The target is a DUF4394 domain-containing protein from Alphaproteobacteria, or possibly one domain of it.

Target sequence: MPAQDPFQLYQRGASAPAADAFSITPNDGTDLATAARAIYVGGGGDLAVVTLGGTSITFVSVAAGSVLPCSVARVLATNTTATDIVGLV

Starting antibody Fv, numbered sequentially along each chain: VH: EVQLVESGGGLVQPGGSLRLSCVASGFTLEIHAMNWVRQAPGKGLEWLSYILGSGSYIYYADSVKGRFTISRDNAKNSMYLQMNSLRAEDTAVYYCVRNRTITLRRSGEVEYHSWGQGTLVTVSS VL: DIVMTQSPLSLPVTPGEPASISCRSSQSLELFGFQLLDWYLQKPGQSPQLLIYLASNRASGVPDRFSGSGSGTDFTLKISRVEAEDVGVYYCMQSASPLTFGQGTRLEIK

In silico complex, binder last:
């Protein structure tokens, strides 16, 4: 039997532990299918995103292993040199 | 140079329809969030709609929800506002607006929000 | 929606005197130390023009008598000495979510 998340009936706040994660391939033409509430960067570098509010932000020289607590709708290929990018939900 | 040019405004009767266009130059519209904003004569600024991507994130103000549809054609570097069931209250100058960009490096490079010059829509009998 | 509330809505000022306009948001506008709040001036018969971006930075060409301050949910625009050319309607705008605007503050010479 697969494990069930005992919190599946509750809304998840921004500070709650991540319920799931998905790999992100930066793409200038495609939004994330599910907005991430945080981004993990496994390979350091620059990270260009568009927030849910519509602000485009380029984080410069993000350290490997960083988690950025930001509501992200798109990770851009343009200006992104970071690798192993993971969206947290 | 970043430029946004609105067009398609004009006089229309109540209940009618009109399609506004916003043509972008100097940047790739596809990678930015875009908005429609209006200002009725003698009134304040009112945000109407937001689009990011090809349709995954679209939002509308309650005043236009169900009547207006935002869209974009990235091949033409253009954004549109389809306005249906127009009312006298929809009389306004309509602006397209591109959201700002911030680069988190040294002192933080910032490009401002970019605005078109507007196109007038008049809804009257 | 983030609601933006400006006060006062009408601001008669004697030339040479200071002026202050308040803008309050229903939610914090902070993103990584930036305050996503801008001020616009719409002079009579003109389109809105940017005065202050990110709460405290003057846009190009804006006189230094204009200054912005504030953080989180409370923001202020100050004019140290009002001049006749400053007449118009001042709007605050947030961009932490889809854009919303304050109601506007009409500054007039009395």
């Amino acid at each position: 039997m697969p494990a069930q998340d005992p919190f599946q009936l509750y809304q998840r706040g921004a500070s709650a532990p991540a319920a799931d994660a998905f790999s992100i391939t930066p793409n200038d033409g495609t939004d994330l299918a599910t907005a991430a509430r945080a981004i993990y960067v496994g390979g350091g570098g620059d990270l260009a995103v568009v927030t849910l509010g519509g602000t485009s932000i380029t984080f410069v020289s993000v350290a490997a292993g960083s988690v950025l607590p930001c509501s992200v709708a798109r990770v851009l290929a343009t200006n992104t040199t970071a690798t192993d990018i993971v969206g947290l939900v | 140079e970043v430029q946004l040019v609105e067009s398609g405004g004009g006089l229309v009767q109540p209940g009618g329809s009109l399609r506004l266009s916003c043509v972008a130059s100097g940047f790739t519209l596809e990678i930015h969030a875009m908005n429609w904003v209006r200002q009725a004569p003698g009134k304040g600024l009112e945000w109407l709609s937001y689009i990011l991507g090809s349709g995954s994130y679209i939002y509308y103000a309650d005043s236009v929800k169900g009547r207006f549809t935002i869209s974009r054609d990235n091949a033409k570097n253009s954004m549109y506002l389809q306005m249906n069931s127009l009312r006298a209250e929809d009389t306004a100058v309509y602006y397209c607006v591109r959201n700002r960009t911030i680069t988190l490096r040294r002192s933080g490079e910032v490009e401002y929000h970019s605005w078109g010059q507007g196109t007038l829509v008049t809804v009257s009998s | 929606d983030i609601v933006m509330t400006q006060s006062p809505l009408s601001l008669p000022v004697t030339p040479g005197e200071p002026a202050s306009i308040s803008c309050r948001s229903s939610q914090s506008l902070e993103l990584f130390g930036f305050q996503l709040l801008d001020w616009y001036l719409q002079k009579p018969g003109q389109s809105p023009q940017l005065l202050i971006y990110l709460a405290s930075n003057r846009a190009s060409g804006v006189p230094d008598r204009f200054s912005g301050s504030g953080s989180g949910t409370d923001f202020t625009l100050k004019i140290s000495r009002v001049e006749a050319e400053d007449v118009g309607v001042y709007y605050c705008m947030q961009s932490a979510s889809p854009l919303t605007f304050g109601q506007g503050t009409r500054l007039e010479i009395k």

All structures and binding outcomes here come from computation, and none has been measured.

## Mutant 1

Problem: The starting design is the reference, the best so far; H: and L: mark its heavy and light chains, and unprefixed residues are the target's. H:Glu30 contacts Gly29 and hydrogen-bonds through its backbone to Arg74, while H:Arg105 contacts Val60. What follows from changing H:glutamate 30 to leucine and H:arginine 105 to tyrosine?

Solution: The mutant ranks about level, and the reference stays. Both positions keep their contacts, suggesting that neither charge is essential.

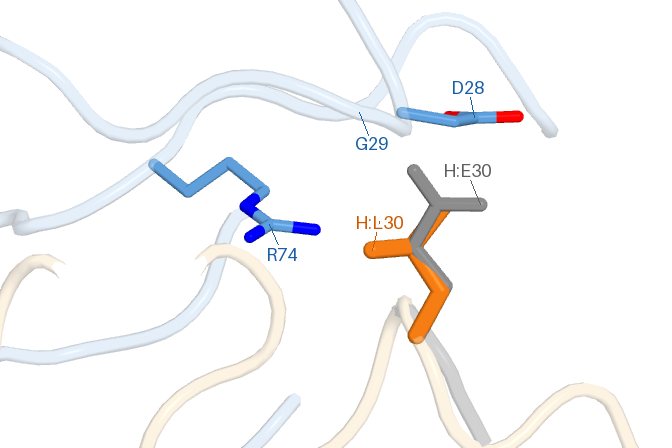
H:glutamate 30 to leucine near Asp28, Gly29 and Arg74, with the old side chain gray, the new one orange and the target blue. The close-ups each come from a single predicted structure, whose polar contacts are dashed; the discussion ignores those that don't recur across predictions.

## Mutant 2

Problem: H:Ile31 contacts Asp28 and Leu76. H:Tyr57 lies against Asp31, Ala35, Leu52 and Ala73, hydrogen-bonding to the Leu32 and Ala35 backbone. H:Leu104 contacts Ile57, Thr58 and Phe59, and L:Pro98 grazes Gly53. How do H:isoleucine 31 to leucine, H:tyrosine 57 to phenylalanine, H:leucine 104 to isoleucine and L:proline 98 to leucine fare?

Solution: They come out ahead in the prediction and become the reference. H:Leu31 loses Leu76, and H:Phe57 keeps the packing without the hydroxyl's bonds. H:Ile104 gains a backbone bond to Val60, and L:Leu98 one to Gly53. Proline lacks an amide hydrogen, so its removal may help, though no replacement is isolated.

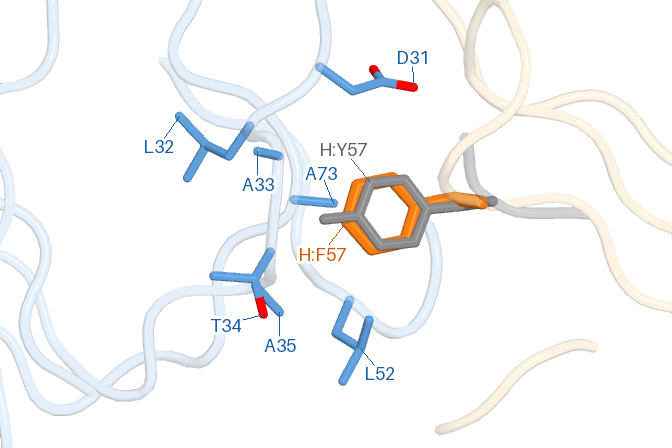
H:tyrosine 57 to phenylalanine among Asp31, Leu32, Ala35, Leu52 and Ala73.

## Mutant 3

Problem: H:Phe57 fills its largely nonpolar site, and L:Leu31 rests on Ile57. What about H:phenylalanine 57 to tyrosine with L:leucine 31 to tyrosine?

Solution: The mutant ranks far lower and cannot be placed reliably on the target. H:Tyr57 fitted in the starting design, so crowding by L:Tyr31 is the likelier suspect.

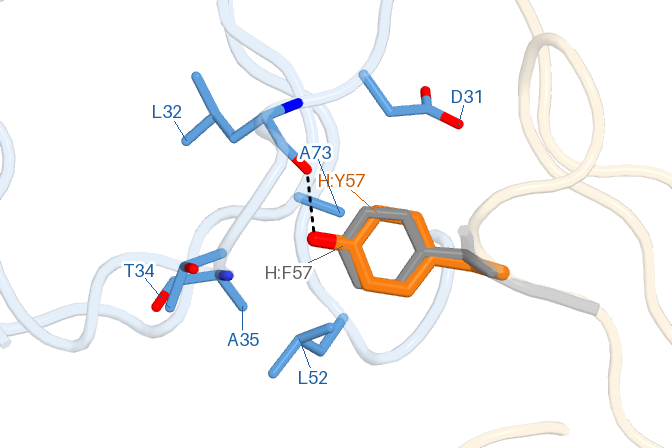
H:phenylalanine 57 to tyrosine near Asp31, Ala35, Leu52 and Ala73.

## Mutant 4

Problem: H:Thr101 contacts Ser56, and L:Ser97 brushes Gly53. Where do H:threonine 101 to serine and L:serine 97 to tyrosine lead?

Solution: This pair is computed to be favorable and is carried forward. Both new residues touch those same partners only lightly, so the contacts do not explain the gain.

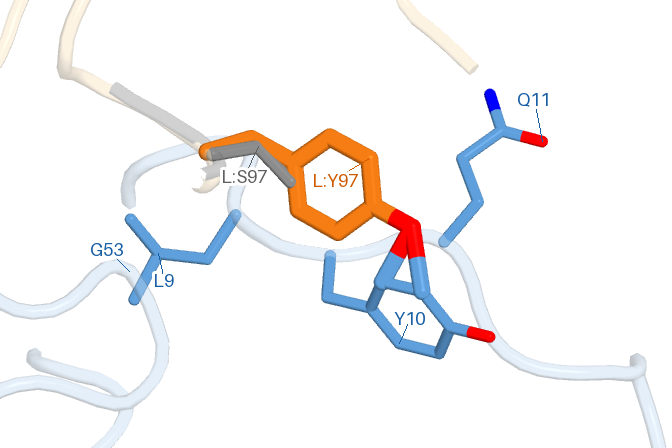
L:serine 97 to tyrosine near Leu9, Tyr10, Gln11 and Gly53, with the old binder laid onto the new pose.

## Mutant 5

Problem: In the third heavy loop, H:Arg100 contacts Thr55 and pairs backbones with Ser56, while H:Thr103 skims Thr58 and Val60. What happens with H:arginine 100 to proline and H:threonine 103 to tyrosine?

Solution: The mutant falls far behind in the prediction, with no trustworthy binding position. Proline may disrupt the loop's pairing with the target strand, though the bulky tyrosine could also be responsible.

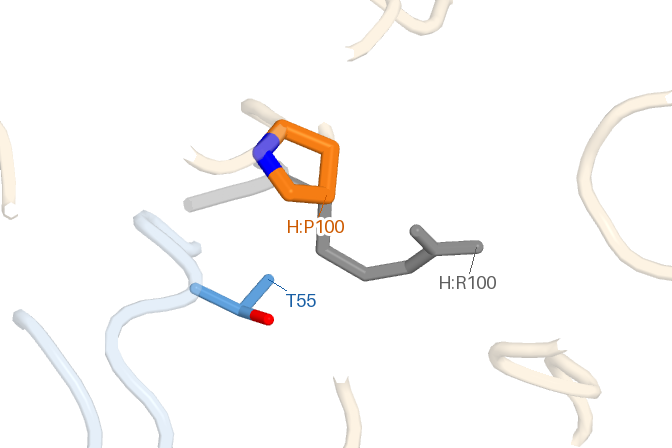
H:arginine 100 to proline beside Thr55.

## Mutant 6

Problem: H:Ser54 has no steady partner, H:Ser56 contacts Asp31, H:Arg100 meets Thr55 and Ser56, and L:Ala96 grazes Gly53. How do H:serine 54 to threonine, H:serine 56 to threonine, H:arginine 100 to glutamine and L:alanine 96 to tyrosine compare?

Solution: The mutant is superior by the score and becomes the reference. H:Gln100 keeps the backbone bond, the threonines brush the Asp31–Ala33 loop, and L:Tyr96 only grazes Gly53. Neighboring L:Tyr97 now settles against Gly53, which may contribute.

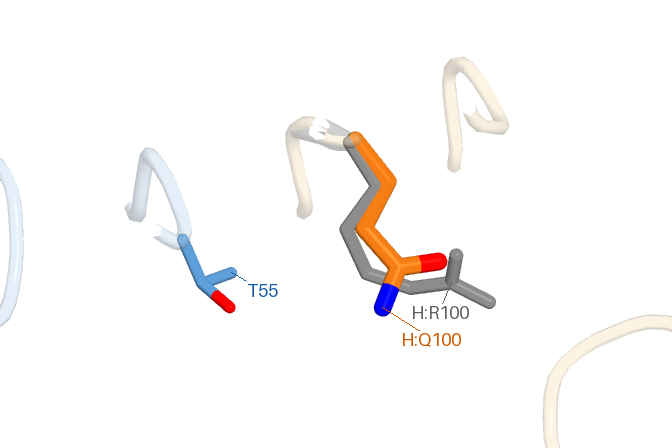
H:arginine 100 to glutamine beside Thr55.

## Mutant 7

Problem: H:Leu52 contacts Asp31, Val50 and Arg74, and H:Phe57 lies against Asp31, Ala35, Leu52 and Ala73. What comes of H:leucine 52 to phenylalanine and H:phenylalanine 57 to asparagine?

Solution: A much weaker binder is expected. H:Phe52 loses Asp31, and H:Asn57 trades all the ring's packing for a hydrogen bond to Asp31. That bond probably cannot repay the lost nonpolar burial.

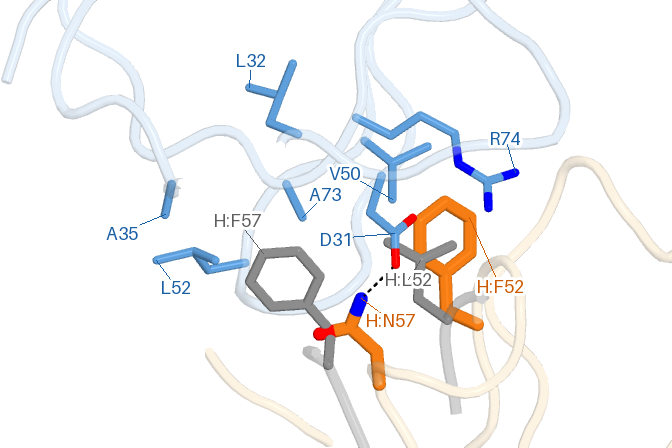
H:leucine 52 to phenylalanine and H:phenylalanine 57 to asparagine near Asp31, Ala35, Val50, Leu52 and Arg74.

## Mutant 8

Problem: H:His32 brushes Ser56, and H:Ile104 covers Ile57 and Phe59 while pairing backbones with Thr58 and Val60. What do H:histidine 32 to glutamine and H:isoleucine 104 to asparagine do?

Solution: They are computed to be strongly unfavorable. H:Gln32 still brushes Ser56, but H:Asn104 retains only the Thr58 bond. A polar amide likely suits this hydrophobic patch poorly.

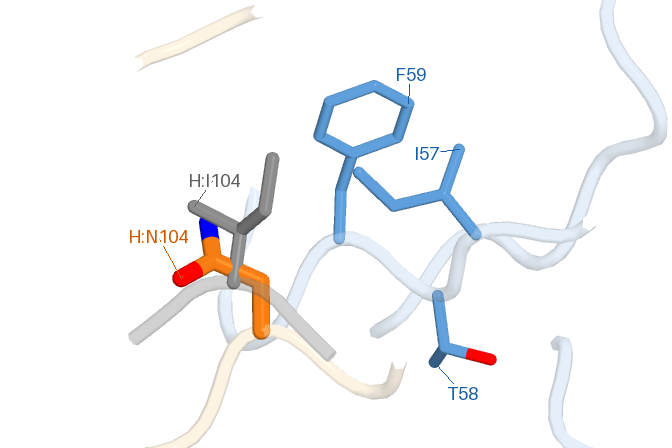
H:isoleucine 104 to asparagine by Ile57, Thr58 and Phe59.

## Mutant 9

Problem: H:Leu31 contacts Asp28, and L:Leu98 pairs backbones with Gly53. How does the design respond to H:leucine 31 to tyrosine and L:leucine 98 to glutamine?

Solution: It ranks far lower. H:Tyr31 keeps Asp28, but L:Gln98 loses the backbone bond and L:Tyr97 slips from Gly53. Loosening of this light-chain loop is a plausible cause.

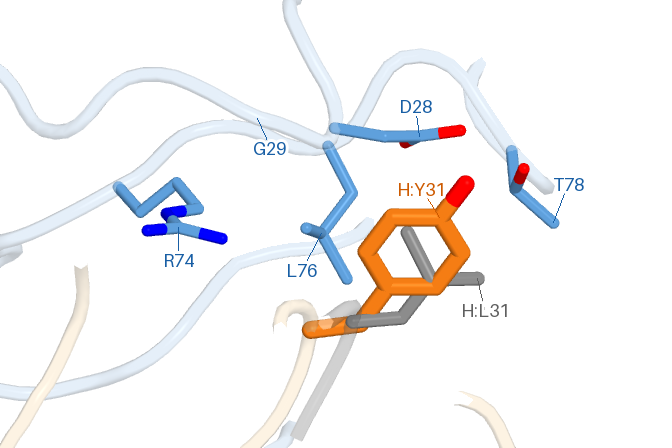
H:leucine 31 to tyrosine near Asp28, Arg74 and Leu76.

## Mutant 10

Problem: H:Leu52 and H:Phe57 both meet Asp31 and nearby nonpolar residues, H:Asn99 contacts Gly54, and L:Tyr97 covers Leu52 and Gly53. What results from H:leucine 52 to aspartate, H:phenylalanine 57 to leucine, H:asparagine 99 to tyrosine and L:tyrosine 97 to serine?

Solution: The mutant is far inferior by the score, and its placement is uncertain. An aspartate beside Asp31 could repel it, and lost aromatic packing may add to the cost.

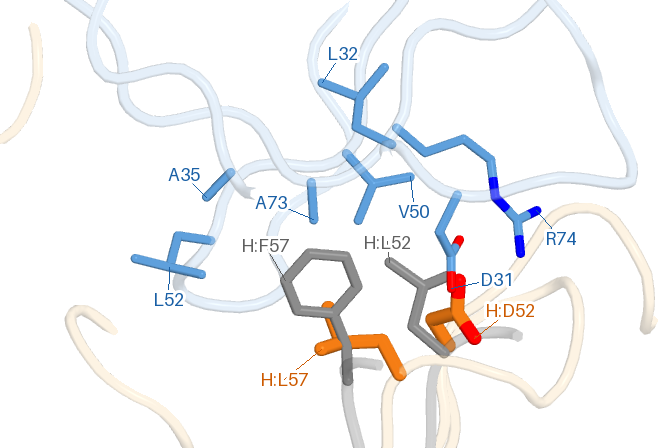
H:phenylalanine 57 to leucine and H:leucine 52 to aspartate near Asp31, Val50, Leu52 and Arg74, laid onto the earlier pose.

## Mutant 11

Problem: H:Phe57 sits by Ala35, L:Phe32 covers Phe59, Pro69 and Cys70, L:Ser95 skims Gly53 and Thr55, and L:Tyr97 covers Leu52 and Gly53. What about H:phenylalanine 57 to tyrosine, L:phenylalanine 32 to glutamine, L:serine 95 to tyrosine and L:tyrosine 97 to serine?

Solution: These come out far behind in the prediction. H:Tyr57 regains its hydrogen bonds, but L:Gln32 keeps only Phe59, L:Ser97 loses its packing, and the backbone bonds to Val60 and Gly53 disappear. The light-chain losses probably dominate.

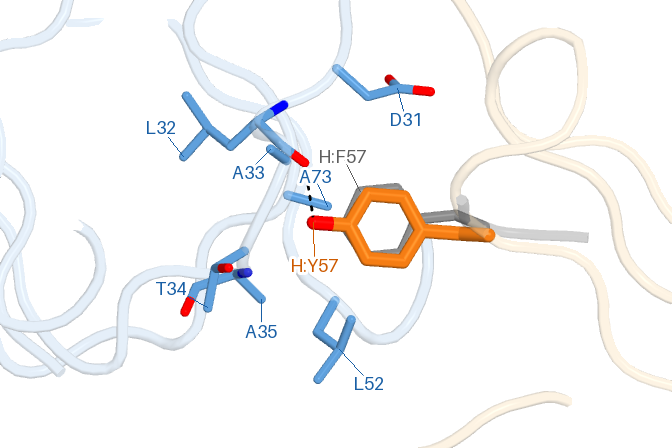
H:phenylalanine 57 to tyrosine among Asp31, Leu32, Ala35, Leu52 and Ala73.

## Mutant 12

Problem: H:Leu31 contacts Asp28, H:Thr54 grazes Asp31, H:Gln100 bonds to Ser56, and L:Tyr97 covers Leu52 and Gly53. How do H:leucine 31 to isoleucine, H:threonine 54 to isoleucine, H:glutamine 100 to lysine and L:tyrosine 97 to asparagine fare?

Solution: The mutant is expected to bind much more weakly. The heavy-chain replacements keep their contacts, whereas L:Asn97 merely brushes Gly53, pointing tentatively to the missing ring.

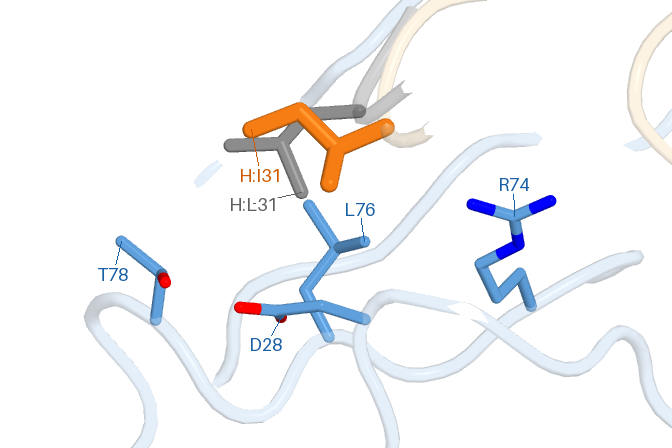
H:leucine 31 to isoleucine near Asp28, Arg74 and Leu76.

## Mutant 13

Problem: H:His32 brushes Ser56, and H:Ser107 has no steady partner. What follows from H:histidine 32 to tyrosine and H:serine 107 to glycine?

Solution: The mutant ranks higher and becomes the reference. Neither residue gains a contact, but H:Glu30 settles against Asp28 and Gly29, and H:Leu52 reaches Ala73. The benefit may be indirect, through loop shape.

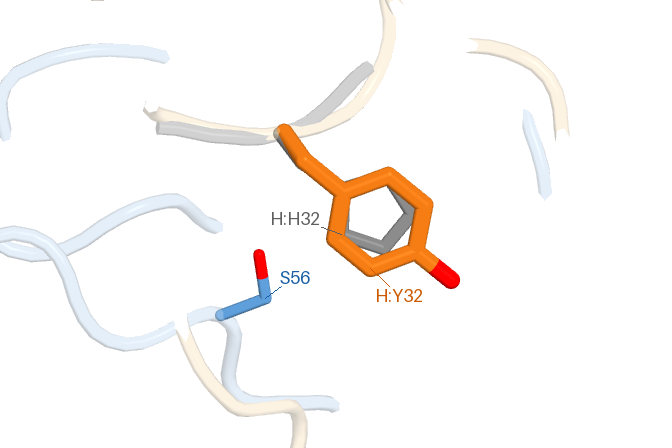
H:histidine 32 to tyrosine beside Ser56.

## Mutant 14

Problem: H:Asn99 rests on Gly54 and hydrogen-bonds to its backbone, while L:Leu36 grazes Thr55. What happens with H:asparagine 99 to aspartate and L:leucine 36 to arginine?

Solution: The pair is computed to be highly unfavorable, and no dependable complex emerges. Aspartate lacks asparagine's hydrogen-bond donor, and both replacements bring charge to an uncharged stretch, so either could be costly.

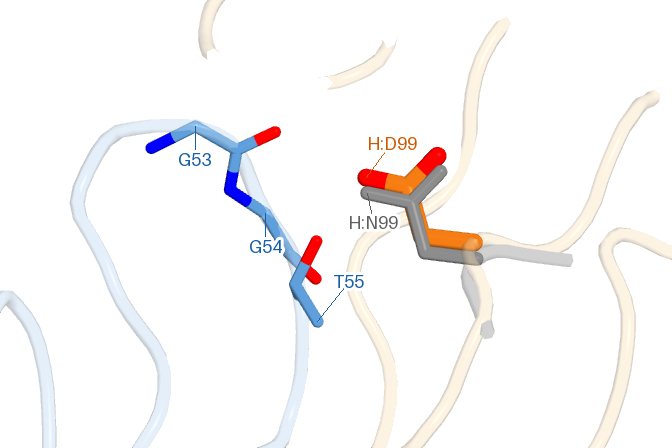
H:asparagine 99 to aspartate near Gly53, Gly54 and Thr55.

## Mutant 15

Problem: H:Glu30 meets Asp28, Gly29 and Arg74, and H:Gly53 bonds to Asp31. H:Ile102 contacts Thr55 and pairs backbones with Ser56 and Thr58, as L:Leu98 does with Gly53. Where do H:glutamate 30 to glutamine, H:glycine 53 to lysine, H:isoleucine 102 to phenylalanine and L:leucine 98 to threonine lead?

Solution: The mutant ranks far lower. Those bonds survive, H:Lys53 adds contacts with Thr30 and Asp31, and H:Phe102 reaches Ile57, although H:Gln100 loses Thr55. The contacts leave so large a drop unexplained.

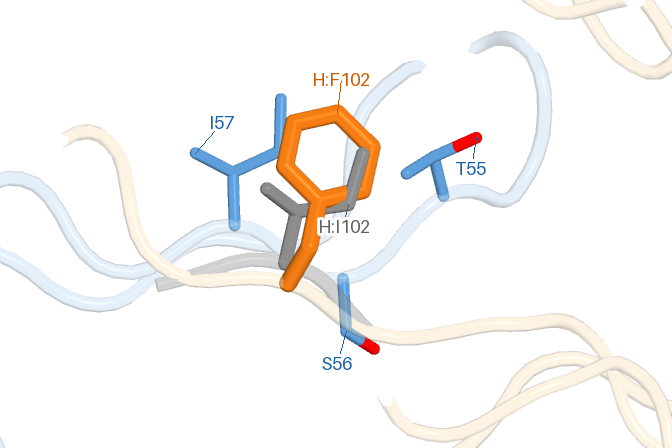
H:isoleucine 102 to phenylalanine by Thr55, Ser56 and Ile57.

## Mutant 16

Problem: H:Leu52 nestles among Asp31, Val50, Ala73 and Arg74, and H:Thr103 contacts Thr58. What do H:leucine 52 to tryptophan and H:threonine 103 to tyrosine do?

Solution: They are far inferior by the score, leaving the binding position unresolved. Tryptophan may overfill the site, but H:Tyr103 also appeared in mutant 5, so it remains a suspect.

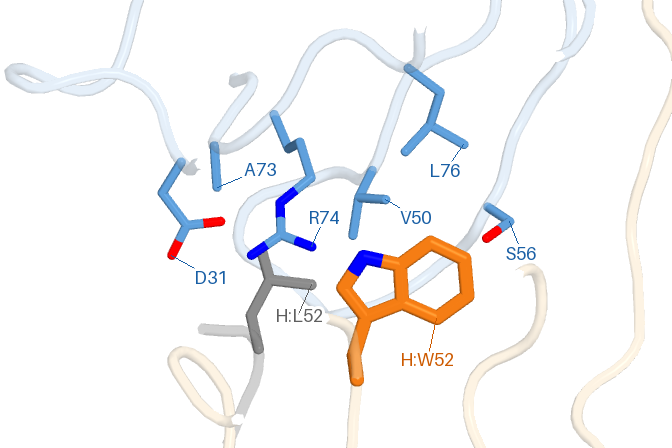
H:leucine 52 to tryptophan among Asp31, Val50, Ala73 and Arg74.

## Mutant 17

Problem: H:Tyr50 lies on Gly54, and H:Phe57 against Asp31, Ala35, Leu52 and Ala73. How do H:tyrosine 50 to serine and H:phenylalanine 57 to lysine compare?

Solution: The prediction puts them far behind. H:Ser50 has no steady partner, H:Lys57 gains a backbone bond to Asp31 but loses Ala35, and H:Leu52 shifts away from Asp31, Val50 and Ala73. The rings probably help hold this region's packing together.

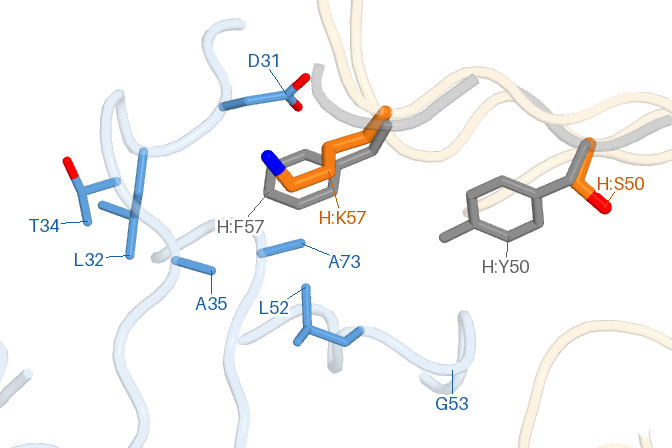
H:phenylalanine 57 to lysine and H:tyrosine 50 to serine near Asp31, Ala35, Leu52, Gly53 and Ala73.

## Mutant 18

Problem: H:Thr56 skims Leu32 and Ala33, H:Ile102 rests on Thr55, L:Phe32 covers Phe59, Pro69 and Cys70, and L:Tyr97 covers Leu52 and Gly53. What comes of H:threonine 56 to aspartate, H:isoleucine 102 to valine, L:phenylalanine 32 to leucine and L:tyrosine 97 to aspartate?

Solution: A weaker binder is expected. L:Leu32 keeps its contacts and H:Val102 its backbone bonds, but packing on Thr55 and by position L:97 is lost, and H:Asp56 finds no partner. Thinner packing is a likely cause, perhaps with repulsion between H:Arg72 and Arg74, now close together.

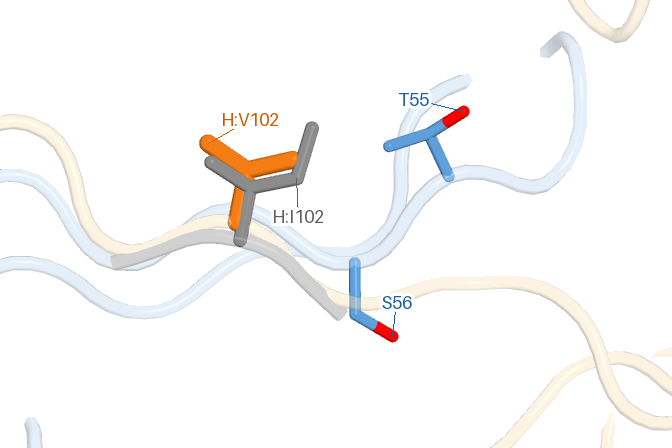
H:isoleucine 102 to valine by Thr55 and Ser56.

## The overall best

Mutant 13, which also carries the replacements of mutants 2, 4 and 6, ranks far higher than the start and has a confidently predicted interface.

Final sequence: VH: EVQLVESGGGLVQPGGSLRLSCVASGFTLELYAMNWVRQAPGKGLEWLSYILGTGTFIYYADSVKGRFTISRDNAKNSMYLQMNSLRAEDTAVYYCVRNQSITIRRGGEVEYHSWGQGTLVTVSS VL: DIVMTQSPLSLPVTPGEPASISCRSSQSLELFGFQLLDWYLQKPGQSPQLLIYLASNRASGVPDRFSGSGSGTDFTLKISRVEAEDVGVYYCMQSYYLLTFGQGTRLEIK

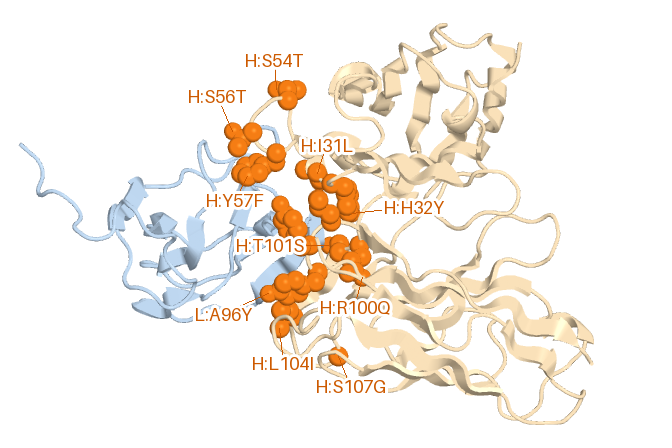
The final complex, with the target pale blue, the binder pale orange and side chains that differ from the start as orange spheres.

## What the target wants

The predictions favor a third heavy loop that pairs backbones with the Ser56–Val60 strand through H:100, H:102 and H:104. Isoleucine suits H:102 over Thr55 and H:104 over Ile57 and Phe59, with asparagine at H:99 bonding to Gly54.

Around Asp31, Ala35, Val50 and Ala73, they favor leucine at H:52, glycine at H:53 and phenylalanine at H:57, with H:Tyr50 over Gly54. In the light chain, they favor leucine at L:31 against Ile57, a nonpolar L:32 over Phe59, Pro69 and Cys70, and tyrosine at L:97 with leucine at L:98 beside Gly53.

Since replacements always come in groups, the cautions are inferences. The predictions disfavor polar or charged residues at the nonpolar sites, proline in the paired loop, new charges near Gly54 and Thr55, large rings at H:52 or H:103, and small side chains at L:97.